# Redesigning a minibinder against AbrB

AbrB is a transition state regulatory protein from Bacillota. The site in question lies toward the C-terminal end of the sequence used here, where loops, strands and a helix form a hydrophobic surface edged with charged residues.

Target sequence: MKSTGIVRKIDDLGRLVIPKETRRNLGIKEGDPVEFYVEDEKIIIQKFQRQCIFCGNQEDLKLVLDKPVCASCLDTIGKEKE

Starting 88-residue minibinder: DDDDDDDEIMEIIAELILKLMEKFIKIFLARQSGENFEELLKELLSGDEKDMFLRMSESSLERMAADYGDFKEEFKKWKKKKKKKKKQ

Predicted structure:
Amino acid sequence: MKSTGIVRKIDDLGRLVIPKETRRNLGIKEGDPVEFYVEDEKIIIQKFQRQCIFCGNQEDLKLVLDKPVCASCLDTIGKEKE
Amino acid sequence: DDDDDDDEIMEIIAELILKLMEKFIKIFLARQSGENFEELLKELLSGDEKDMFLRMSESSLERMAADYGDFKEEFKKWKKKKKKKKKQ
């Protein structure tokens, strides 16, 4: 775990600004979704990754009405419903 | 014209996904309540679909159950929009 050396205050509405350089280094852009984890007394913020709703595979995802489904699961679904 | 073909394929795929999600959720809820879910599993799912269900973690099934309602509503909205296009 690497310290950034940056200290920020949480405001009255619970808002916190993620430092711009940290966002840039992690590839997090404006509008990108993030997921929050709590571990002991830490809050971990990670870029949210899309994954297949059936198997969790992050490769070969096709969006069906904005829901990600991998090619393998789509093939299974198409074959079995014939 | 190409858009019409894509819409037809999208509708078929989306409906298949919804039906499979509904089956998985039904079996999952039966399992969580301590009911005999194995008969439902044999009755509702094919062999490959059964393998898909058995590989899913509990957290993934809970996520699917949470997403089902939103996906169903988005599909209804999408179909309504598609029918309007055809009438024009």

At the outset, binder I17, L20, M21, F24, M52, M56 and M64 surrounded target F54. Binder F71, F75 and W78 covered target L65, while binder S46, D48 and E49 faced target E80.

All structures and binding changes here were computed, not measured. Each mutant was built from and compared with the template, the best design up to that point.

## 1. M64V and D67W

M64V with D67W gave no predicted change in binding. In binder helix 4, valine kept methionine's contact with target F54. Aspartate had only grazed target K67, whereas tryptophan lay against target F48, I53 and K67, yet the pair gained nothing from this wider footprint.

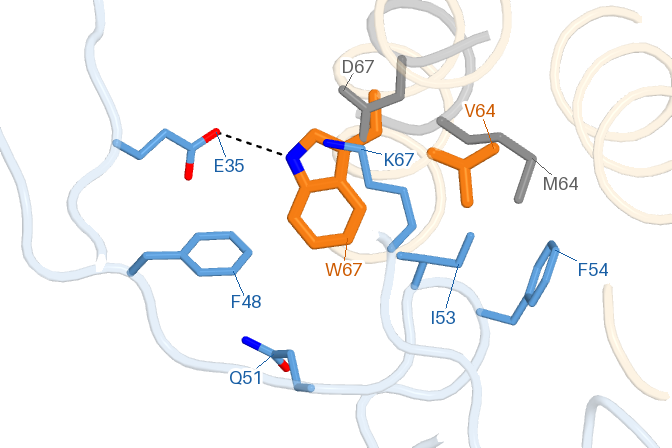
D67W and M64V near target F48, I53, F54 and K67, with old side chains gray, new ones orange and target residues blue. Dashes in these pictures mark polar contacts in a single prediction; the text goes by what most predictions agree on, which may be fewer bonds.

## 2. M10L and S33A

Against the template, the M10L/S33A mutant ranked about equally for predicted binding. In helix 1, leucine touched target L65 as well as V64, while binder F71 lost target V64. Binder position 33 had no lasting contact either way.

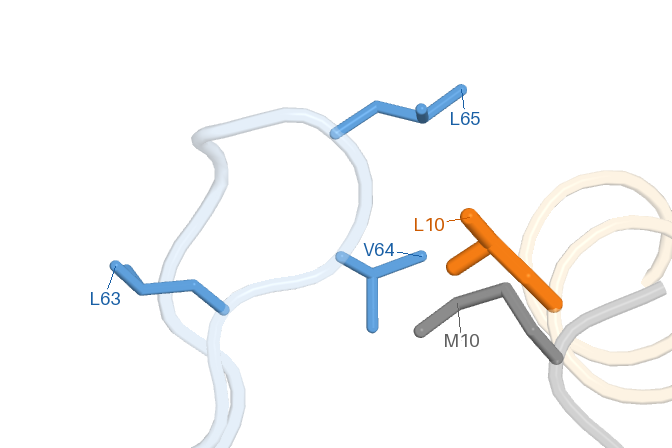
M10L beside target L63, V64 and L65.

## 3. F71W

F71W was expected to leave the complex about as stable. The larger ring in helix 4 retained target V64, L65 and K67 and added a hydrogen bond to the L65 backbone. Such a bond may merely replace one made with water.

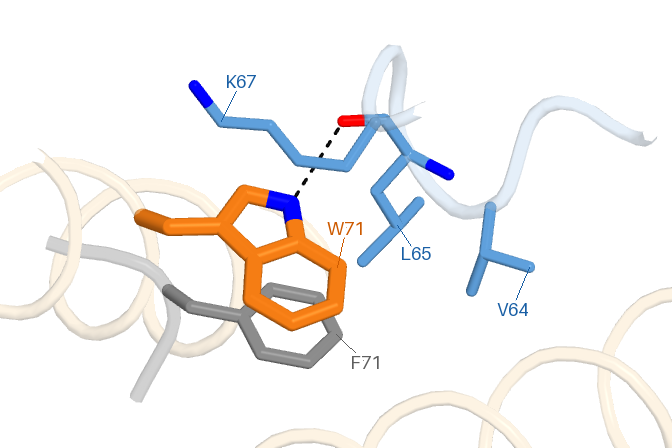
F71W beside target V64, L65 and K67.

## 4. L20M, S46G and D48E

The L20M/S46G/D48E mutant was modelled as affinity-preserving. Methionine in helix 1 kept leucine's contacts with target F54 and I77. Glycine removed the loop's hydrogen bond to target E80, while binder position 48 moved clear of that residue's like charge. Binder K23 gained a salt bridge to target E80 and binder L16 lost target K81, so gains and losses may have cancelled.

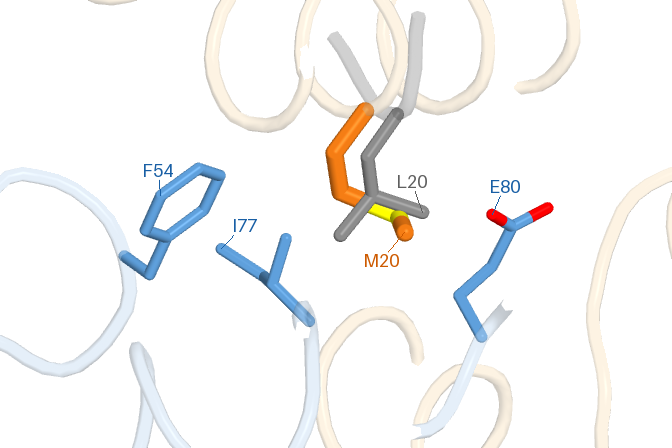
L20M near target F54, I77 and E80.

## 5. M10L, S46T and E49M

The binder received M10L, S46T and E49M, with no net effect predicted. Methionine in helix 3 extended position 49's reach from target E80 to T76 and I77. However, threonine lost serine's hydrogen bond to target E80, and leucine only brushed target V64 and L65.

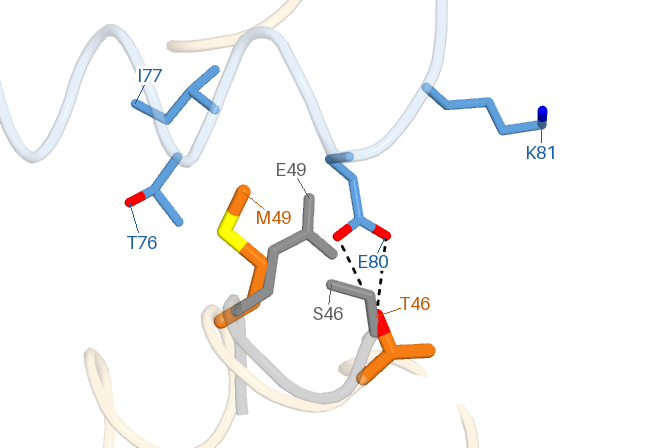
E49M and S46T near target T76, I77, E80 and K81.

## 6. S46K and W78R

S46K with W78R made no appreciable difference to computed binding. Lysine gave up serine's hydrogen bond to target E80 without forming a salt bridge, despite its opposite charge. Arginine in helix 4 rested on target L65 as tryptophan had.

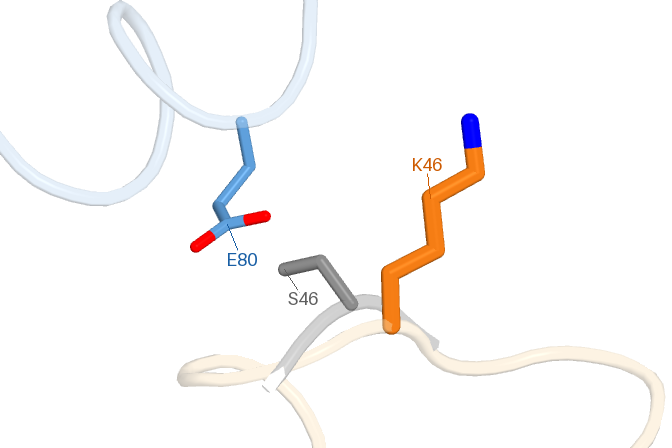
S46K beside target E80.

## 7. I17F

Compared with the template, I17F ranked lower for predicted binding. The isoleucine in helix 1 had nestled against target F54 and V64. The mutant could not be placed reliably, so its contacts are unknown, but a rigid ring may be too bulky here.

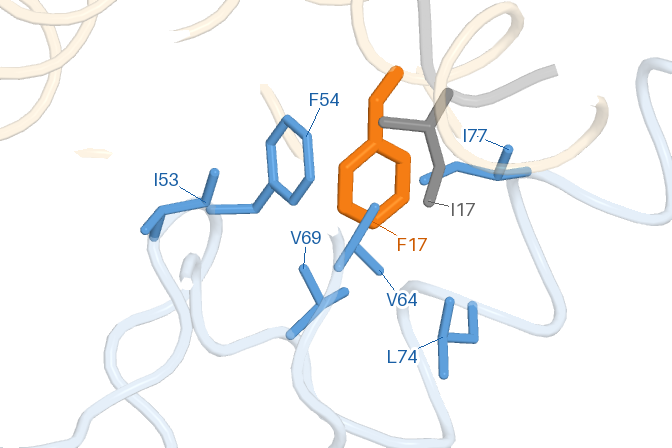
I17F among target I53, F54, V64, V69, L74 and I77.

## 8. M64L

M64L was expected to strengthen the complex. Leucine kept target F54 and added neighbouring I53. Further along helix 4, binder D67 and D70 engaged target K67, the latter through a salt bridge, although binder E74 approached the like-charged target D66 and binder M10 loosened from target V64.

Leucine's shape probably suits this spot, since the shorter valine in mutant 1 had not reached target I53. This mutant became the template.

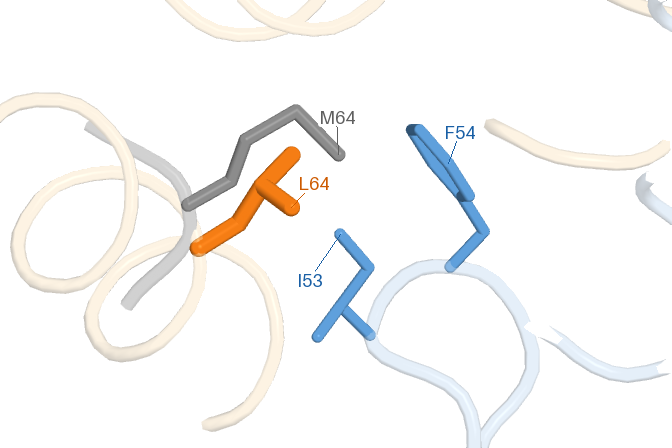
M64L beside target I53 and F54.

## 9. E8D, I12E and Q32K

The E8D/I12E/Q32K mutant was predicted to preserve affinity. Of these helix 1 positions, only 12 touched the target, where glutamate added a salt bridge to the existing contact with target K81. Charge pairs at an interface's edge often yield little because water competes for both partners.

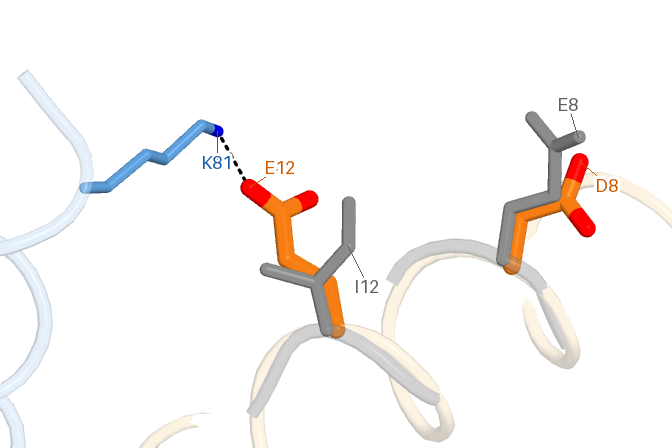
I12E and E8D with target K81.

## 10. L20F and L64A

The edits L20F and L64A brought a large predicted impairment of binding. Both leucines had touched target F54, with binder L20 also meeting target I77 and binder L64 meeting target I53. No trustworthy arrangement emerged for the mutant. Phenylalanine may have crowded the core and alanine may have left a cavity, but their effects could not be separated.

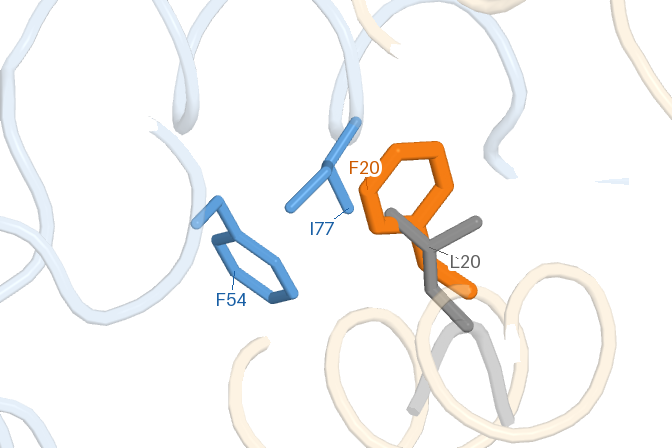
L20F beside target F54 and I77.

## 11. F24M

F24M left predicted binding essentially unchanged. Methionine in helix 1 took over the ring's contact with target F54, suggesting that this position need not be aromatic.

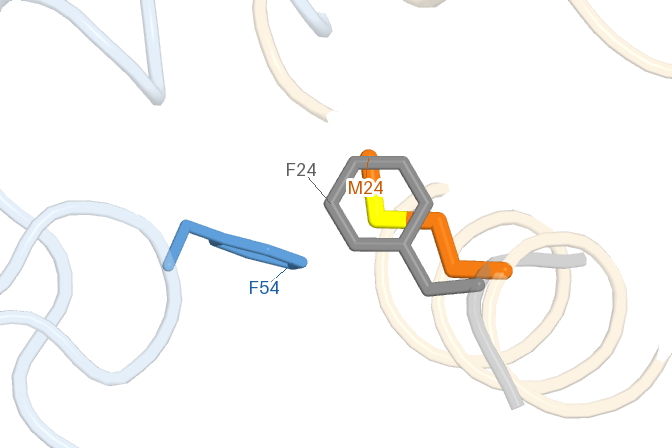
F24M beside target F54.

## 12. M10L, S33A and E49A

The M10L/S33A/E49A mutant ranked level with the template for computed binding. Alanine at binder position 49 still touched target E80 but removed the like charge, and binder S46 gained a backbone hydrogen bond to that residue. Binder position 10 remained marginal and 33 uninvolved. The contacts do not explain the lack of benefit.

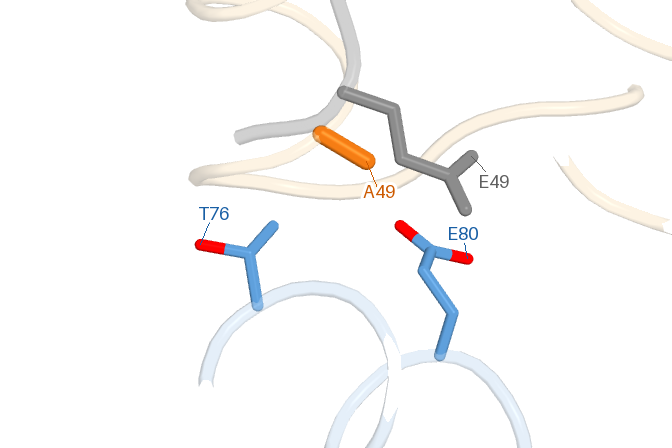
E49A near target T76 and E80.

## 13. S46I

S46I was expected to leave the complex's strength unaltered. Isoleucine leaned on target E80 where serine had hydrogen-bonded to it. Binder D48 gained a backbone hydrogen bond to that glutamate and contact with target T76, perhaps compensating.

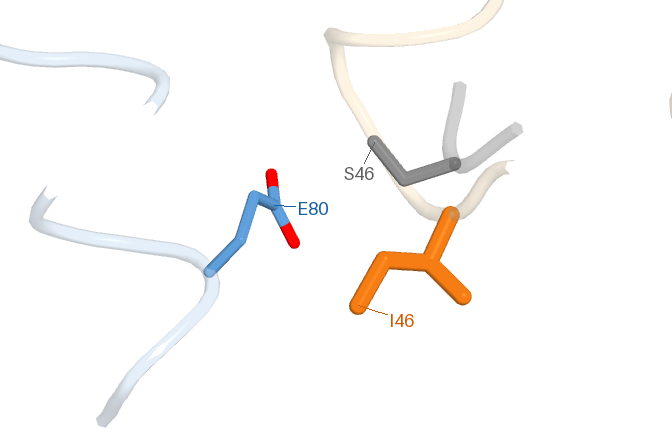
S46I beside target E80.

## 14. L16K and S60R

The L16K/S60R mutant was modelled as affinity-enhancing. Lysine in helix 1 kept leucine's contact with target I77 and added hydrogen bonds to the backbone of target G78 and E80. In helix 4, where serine had made no lasting contact, arginine hydrogen-bonded to target Q51 and the C52 backbone and lay against target F54 and C55. Binder I17 also reached target I77.

Both new side chains pair a greasy stem with a hydrogen-bonding tip, which plausibly suits the rim of a hydrophobic patch. Neither was tested alone, and both entered the template.

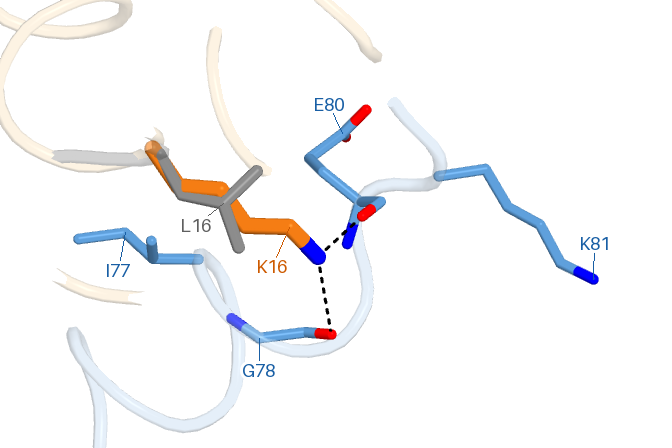
L16K near target I77, G78, E80 and K81.

## 15. F71Y and F75L

Changing the binder by F71Y and F75L had no net effect on predicted binding. Both helix 4 residues stayed on target L65, and tyrosine kept target K67 but lost V64. Losses elsewhere, including binder D70's salt bridge to target K67, were tolerated, while binder R60 gained target I53.

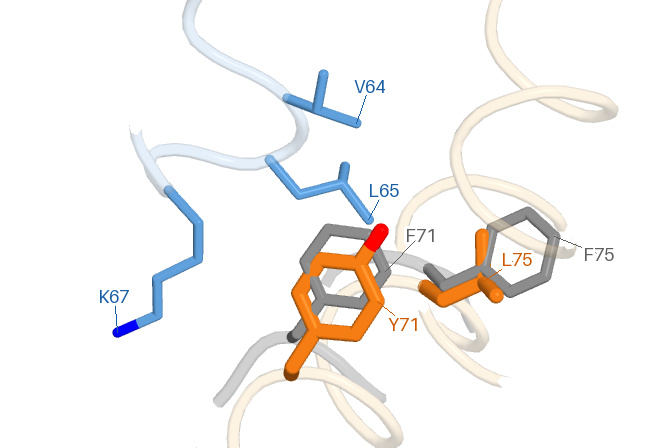
F71Y and F75L near target V64, L65 and K67.

## 16. L20M, E49A and K85R

L20M, E49A and K85R made a better predicted binder. Methionine kept target F54 and I77 and added E80, while alanine removed the negative charge beside that glutamate. Binder position 85 in helix 4 stayed off the interface. Binder I17 gained target L74, and binder K16 let go of target I77 and G78.

L20M and E49A had each appeared in neutral mutants, so the gain may depend on their pairing or on the newer template, and a role for K85R cannot be excluded. All three were carried forward.

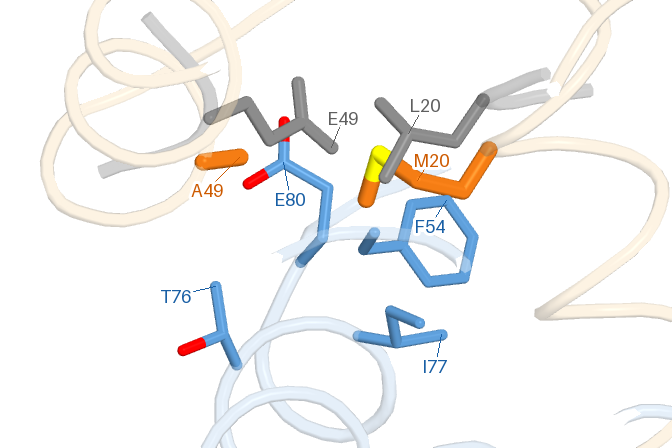
L20M and E49A near target F54, T76, I77 and E80.

## 17. K19R, D48S and F75L

Set against the template, the K19R/D48S/F75L mutant ranked about the same for predicted binding. Arginine in helix 1 reached target E82, where lysine had made no steady contact. Serine and leucine preserved the contacts with target T76 and L65 respectively, suggesting that smaller side chains suffice there.

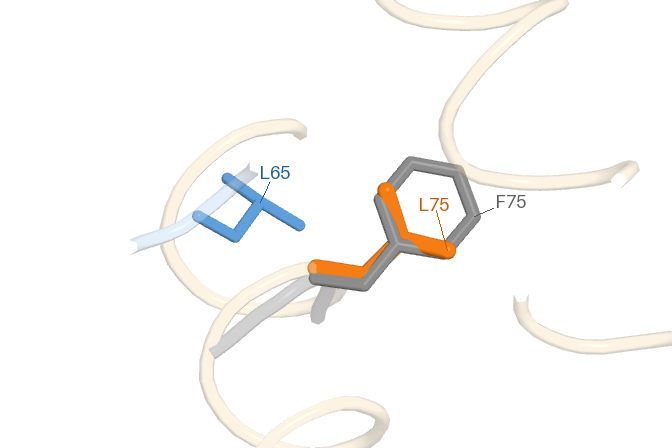
F75L beside target L65.

## The final design

Mutant 16 was the best overall, carrying L16K, L20M, E49A, S60R, M64L and K85R. Its predicted binding was far better than the starting design's, with moderate confidence in the modelled interface.

Final sequence: DDDDDDDEIMEIIAEKILKMMEKFIKIFLARQSGENFEELLKELLSGDAKDMFLRMSESRLERLAADYGDFKEEFKKWKKKKKKRKKQ

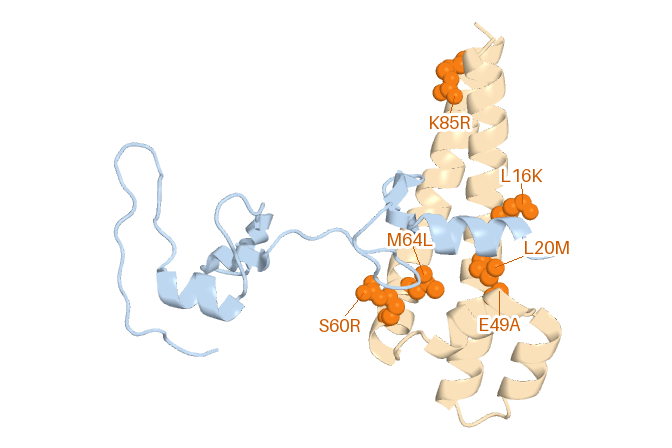
The final complex, with the target pale blue, the binder pale orange and side chains that differ from the start as orange spheres.

## What AbrB wants from a binder

The predictions favored a hydrophobic cradle around target F54, I53 and I77, built from binder positions 17, 20, 21, 24, 52, 56 and 64. Isoleucine suited 17, leucine or methionine suited 20, and leucine at 64 was the only edit shown to help alone. Binder positions 71, 75 and 78 covered target L65 and accepted several sizeable side chains.

At the rim, the favored design had long, positive side chains at binder positions 16 and 60, ultimately meeting target E82 and Q51. It also had aspartates at 67 and 70 facing target K67, and a small neutral residue at 49 beside target E80.

The predictions argued against phenylalanine at binder position 17, and against phenylalanine at 20 combined with alanine at 64. Extra peripheral contacts seldom helped, so the fit around target F54 appears to deserve attention first.